User: What does the starting design look like, and how does it sit on the ribosomal processing cysteine protease Prp from Bacillota?

Target: MVNVTIFKKESCGESYISGFHFSGHAGFAESGKDIVCAGISALVLTTINSIETFTDEHFTCEVEEASGDVQFSLIDIPGEKARLLLDSLVLGVTGIQETYKQYITLNFREV

Starting binder: LLELLKAFFKQTFRNILAAAGVDDYEEAAEKLEEAVDAYVDAAENGREEEQERIIDAIDEWADEDADSEEEKRARQLVKIGFDTLVRIIKNH

Modelled complex:
């Protein structure tokens, strides 16, 4: 089971994504499960790389080597570019989940 | 912002193909990058028939026989990602 948690904050009456947590299994056992993890990992890594490359956002990103768990957190309120990238991540994960419902849990939490 | 969105999906598709172990994935990635550019251009200029042709081409490519199960599944993930791009553009 892949678990994606999206952390949201509110500022000036508007909600925004402040970070996310990706976790989901040590050791991939089956090819069907591998493809789901590959898709989510591609979205997660591309999002982080894009924020790093195309924006001046400050963030923390912690990766657990054994599990591949990722914790990403913005330090400040994101600018327009980071908002788009994080929103695109959520829409991409939602799209994969619609096809692979039993393999992915997507949760939202206010912080 | 459209240029950032295109860059995001182009890189995502390339990463999916690379992770699936597709031999010589660069050619497929280049064609997908062209499709992303063409779709956004068609959308910006109101060319709805061209938008639909591009979606259909991606669907046909994803349904084609592939050399391996990993490549076939990678193509299906790319199709899901392309459909996500389409949804974002339509809600813009």
């Amino acid at each position: 089971m892949v678990n994606v948690t999206i952390f949201k904050k509110e500022s000036c009456g508007e909600s925004y994504i402040s970070g996310f947590h990706f976790s989901g299994h040590a050791g991939f056992a089956e090819s069907g499960k591998d493809i789901v993890c590959a898709g989510i990992s591609a979205l997660v890594l591309t999002t982080i790389n894009s924020i790093e490359t195309f924006t001046d956002e400050h963030f923390t990103c912690e990766v657990e080597e054994a599990s591949g768990d990722v914790q990403f957190s913005l330090i400040d309120i994101p600018g327009e570019k980071a908002r788009l990238l994080l929103d695109s991540l959520v829409l991409g994960v939602t799209g994969i989940q619609e096809t692979y419902k039993q393999y992915i849990t997507l949760n939202f939490r206010e912080v | 912002l459209l240029e950032l969105l295109k860059a995001f999906f182009k890189q995502t598709f390339r990463n999916i193909l690379a992770a699936a172990g597709v031999d010589d994935y660069e050619e497929a990635a280049e064609k997908l990058e062209e499709a992303v550019d063409a779709y956004v251009d068609a959308a910006e200029n109101g060319r709805e028939e061209e938008q639909e042709r591009i979606i259909d081409a991606i669907d046909e490519w994803a349904d084609e026989d592939a050399d391996s199960e990993e490549e076939k599944r990678a193509r299906q993930l790319v199709k899901i990602g392309f459909d996500t791009l389409v949804r974002i553009i339509k809600n813009h």

Advisor: This 92-residue minibinder lays two helices against a largely helical face of Prp. From helix 1, the binder's L4, L5, F8, Q11 and T12 cover a patch that includes the target's L43, T46, F54, L84 and L85, and N15 hydrogen-bonds to the target's T46. From helix 4, the binder's R73, L77, I80, T84 and I88 run across the target's I35, I96, G95, L91 and S88. All structures and binding effects here are computed, and however believable, none is measured.

User: What does the substitution R87M do?

Advisor: The binder's R87, in helix 4, only grazes the target's E98. With methionine the design ranks lower. M87 brushes the target's L91 instead, which probably does not make up for losing a positive charge near a glutamate.

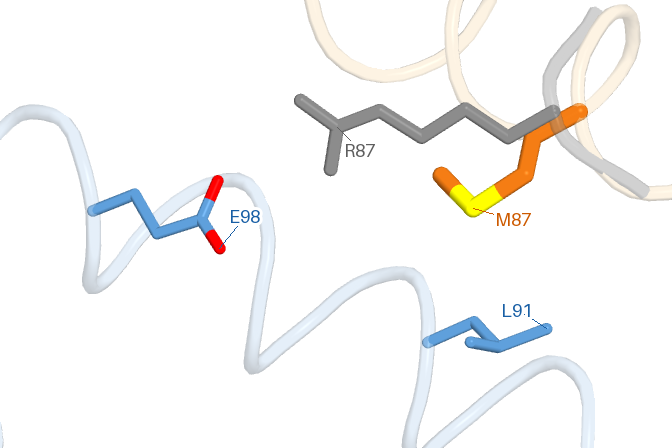
R87M beside the target's L91 and E98, with the old side chain gray, the new one orange and target residues blue. Throughout, dashed lines are the polar contacts of just the one model drawn; the discussion ignores those that don't recur across predictions.

User: And L5D?

Advisor: The binder's L5, in helix 1, rests on the target's L84. Aspartate ranks far lower, and the complex has no reliable predicted arrangement. A charged group is likely a poor partner for that leucine.

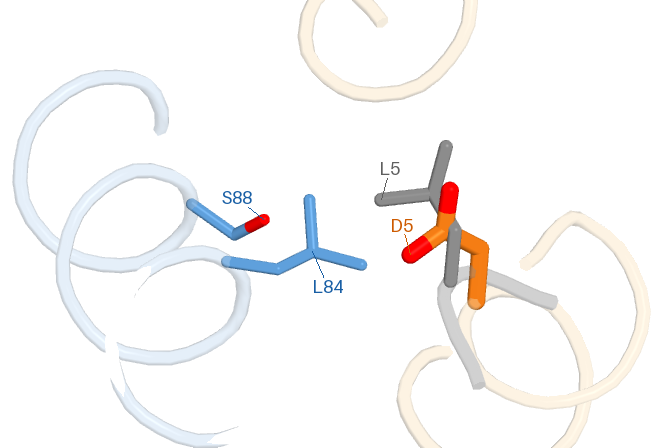
L5D with the target's L84 and S88.

User: What about L4F, next door?

Advisor: The binder's L4 nestles among the target's F54, K81 and L85. The substitution ranks much lower and leaves the binder's placement uncertain. The rigid ring may not fit a space shaped for leucine.

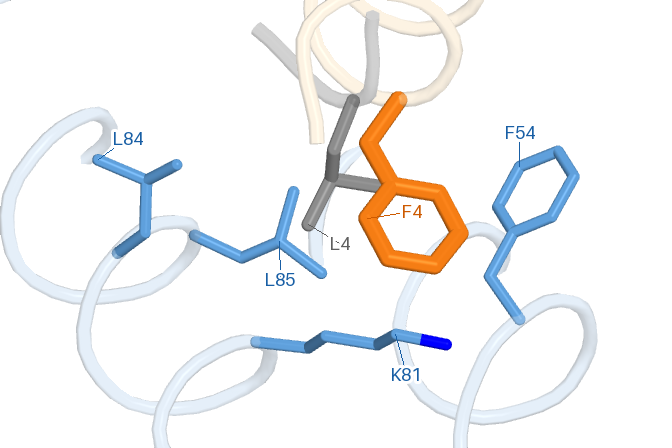
L4F with the target's F54, K81, L84 and L85.

User: How does L1R fare?

Advisor: The binder's L1, in the loop at the chain's start, touches the target's E80, K81 and L84. Arginine ranks lower. Of those contacts it keeps only L84, so leucine seems better suited to lying along the nonpolar stems of the charged residues.

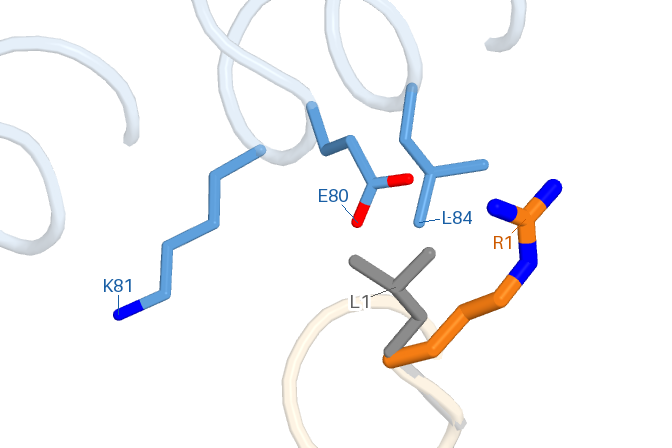
L1R with the target's E80, K81 and L84.

User: What happens with Q11Y?

Advisor: The binder's Q11, in helix 1, lies against the target's T46. This step ranks far below the baseline. Tyrosine keeps T46 and also reaches the target's F54, so the contacts alone do not explain the drop.

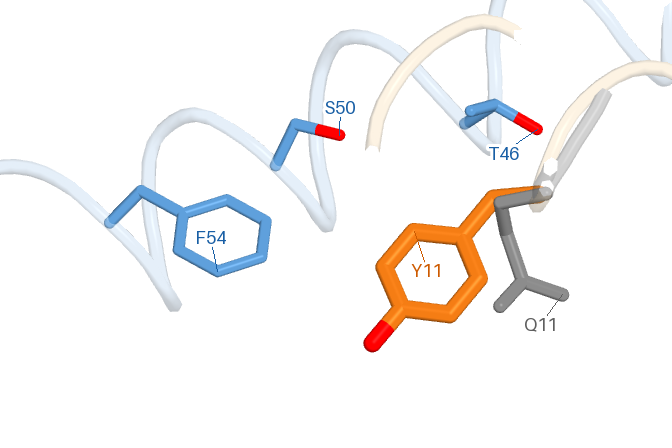
Q11Y with the target's T46, S50 and F54.

User: And L4A?

Advisor: This shortens the binder leucine that meets the target's F54, K81 and L85. The design ranks far lower, with no dependable pose. Since phenylalanine also fares badly, the site appears to need leucine's size and shape.

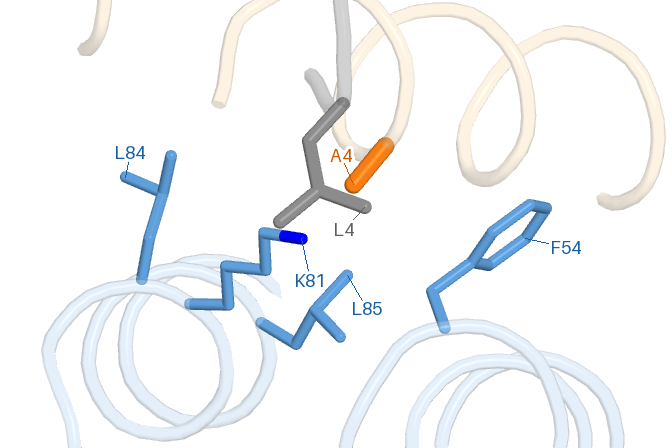
L4A with the target's F54, K81, L84 and L85.

User: What does Q11L give?

Advisor: It replaces the binder's glutamine on the target's T46, and it ranks lower. Leucine still touches T46. Taken with tyrosine, this suggests that a flexible, polar side chain suits the spot beside that threonine.

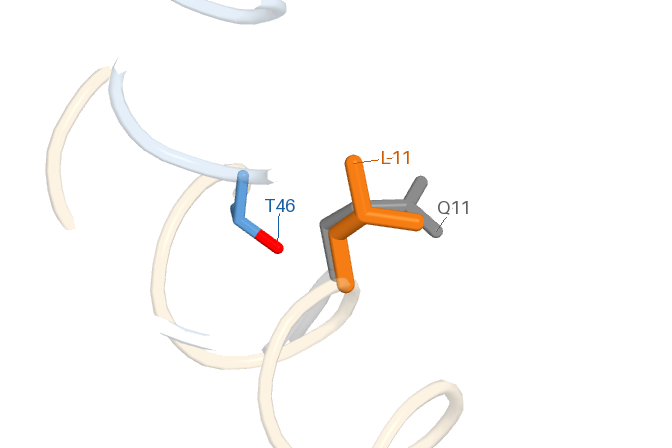
Q11L with the target's T46.

User: How about A74Q?

Advisor: The binder's A74, in helix 4, makes only faint contact with the target's I35. Glutamine ranks much lower, and no trustworthy pose emerges. There may be too little room for a longer side chain.

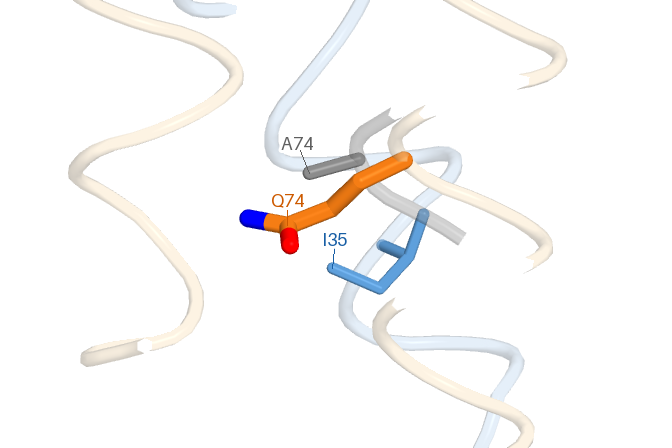
A74Q with the target's I35.

User: And I88V?

Advisor: The binder's I88, in helix 4, sits on the target's S88 and L91. Valine ranks higher, and this design becomes the baseline. V88 keeps the target's S88 and lets go of L91, while the binder's T84 gains contact with the target's G92. Removing a methyl group plausibly lets the helix settle closer.

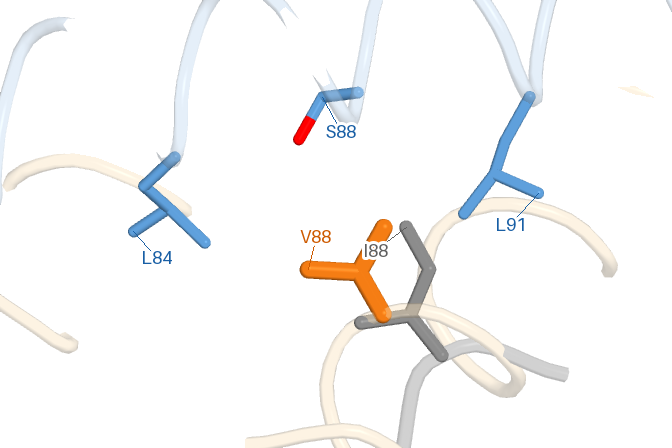
I88V with the target's L84, S88 and L91.

User: What does L4A do on this baseline?

Advisor: The binder's L4 still contacts the target's F54, K81 and L85. Again alanine ranks far lower. This time there is a pose, in which A4 touches only F54, supporting the idea that it is too short to fill the site.

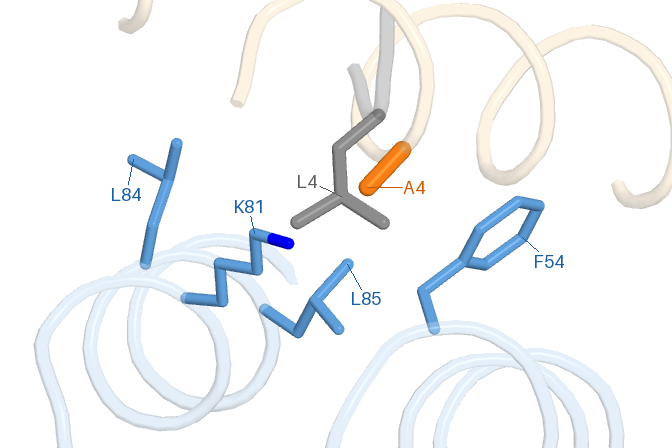
L4A with the target's F54, K81, L84 and L85.

User: What about F9L?

Advisor: The binder's F9, in helix 1, just skims the target's S88. With leucine the design ranks far lower and cannot be placed with confidence. So faint a contact explains little; the ring may instead support the binder's own fold.

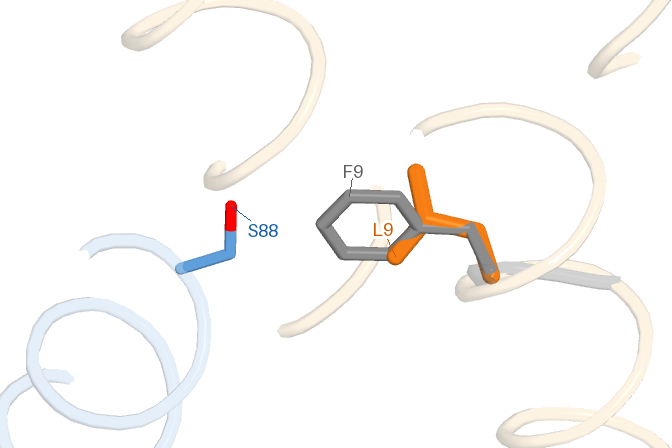
F9L with the target's S88.

User: And V88Y?

Advisor: The binder's V88 leans on the target's S88. Tyrosine ranks much lower. It moves to the target's L84, and the binder's T84 loses the target's G92, although the binder's A74 and L77 pick up the target's I35 and Y100, respectively. The bulky ring probably shifts helix 4, consistent with this position preferring something compact.

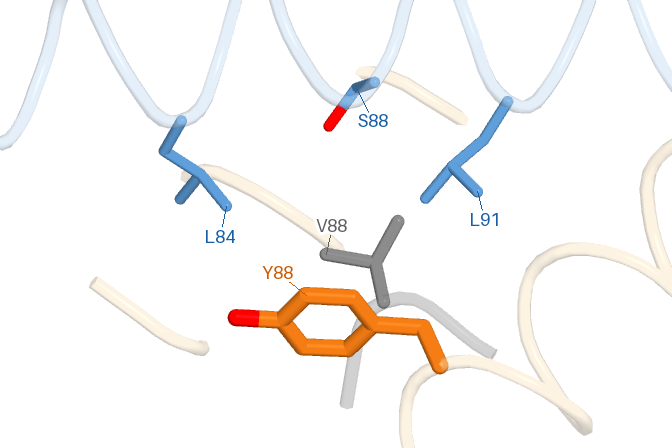
V88Y with the target's L84, S88 and L91.

User: How does F8H turn out?

Advisor: The binder's F8, in helix 1, is surrounded by the target's L43, T46, T47, L85 and S88. Histidine ranks higher and joins V88 in the baseline. H8 keeps T46, T47 and L85, and now touches and hydrogen-bonds to the target's S50. It gives up L43 and S88, and the binder's T12 also loses L43. A smaller, polar ring likely suits this hydroxyl-rich pocket well enough to outweigh those losses.

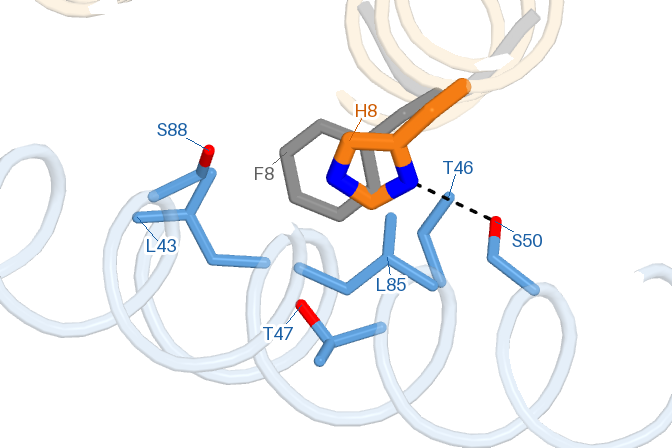
F8H with the target's L43, T46, T47, S50, L85 and S88.

User: What does R73D do?

Advisor: The binder's R73, in helix 4, contacts the target's I35. Aspartate ranks about the same, so arginine stays. D73 touches the target's F28 as well as I35, and the binder's I80 gains the target's T99, without a net benefit. Charge seems to matter little here.

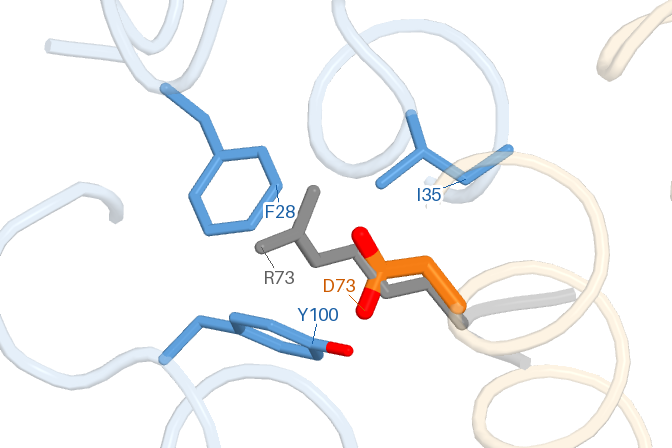
R73D with the target's F28, I35 and Y100.

User: And L5F?

Advisor: The binder's L5 still lies on the target's L84. The step ranks far lower. F5 keeps that contact, but the binder's L1 loses the target's K81, perhaps because the ring nudges the chain's start aside. Given the aspartate result too, both size and nonpolar character appear to count.

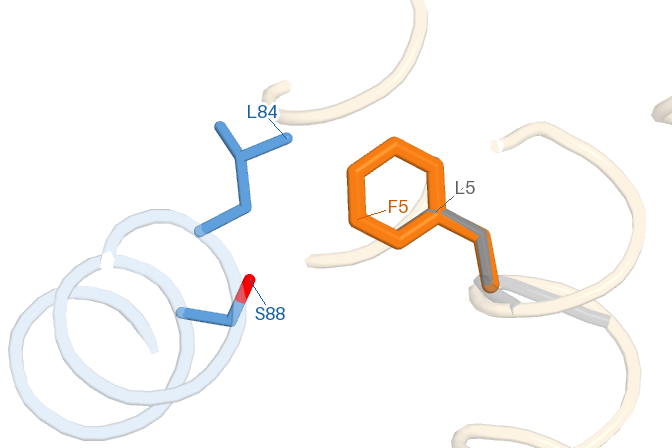
L5F with the target's L84 and S88.

User: What about L77T?

Advisor: The binder's L77, in helix 4, bridges the target's I35 and I96. Threonine ranks far below the baseline. It reaches only I96, and is probably too short and polar to span these isoleucines.

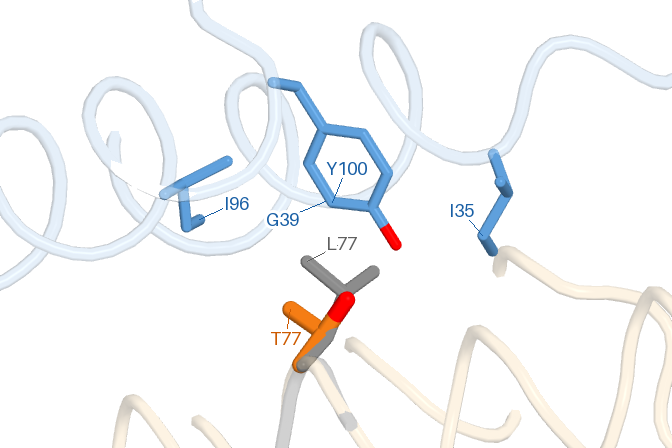
L77T with the target's I35, G39, I96 and Y100.

User: And R73Y?

Advisor: This again replaces the binder's arginine on the target's I35. The ranking is essentially unchanged, and the baseline stands. Like aspartate, tyrosine adds the target's F28 while the binder's I80 gains the target's T99. Such different side chains faring alike suggests a tolerant position.

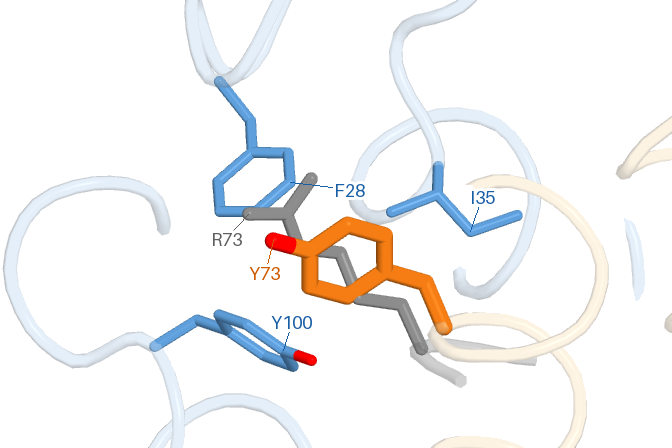
R73Y with the target's F28, I35 and Y100.

User: Which design is best overall?

Advisor: The one carrying F8H+I88V, which ranks far higher than the start and has a confidently predicted interface.

Final binder: LLELLKAHFKQTFRNILAAAGVDDYEEAAEKLEEAVDAYVDAAENGREEEQERIIDAIDEWADEDADSEEEKRARQLVKIGFDTLVRVIKNH

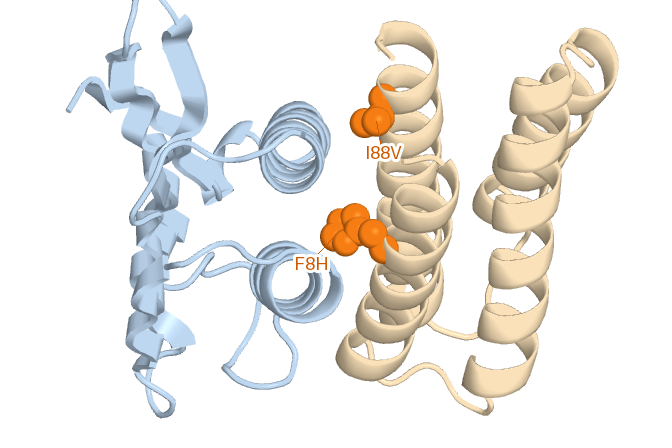
The whole final complex, with the target pale blue, the binder pale orange and the substituted side chains as orange spheres.

User: So what does this target want from a binder?

Advisor: The predictions favor closely fitted leucines at binder positions 1, 4 and 5, covering the target's patch around F54, K81, L84 and L85, and another at 77, spanning the target's I35 and I96. They favor histidine at 8, hydrogen-bonding to the target's S50, and compact valine at 88, against the target's L84 and S88. Glutamine is preferred at 11, beside the target's T46. The binder's N15, I80 and T84 also contribute contacts, though no substitution tests them.

The binder's F9, A74 and R87 are worth keeping despite their faint contacts, while position 73 tolerates varied chemistry. The predictions disfavor aromatic bulk at binder positions 4, 5, 11 and 88, charge at 1 and 5, and shorter side chains at 4 and 77. Additional contacts alone do not make a design rank higher.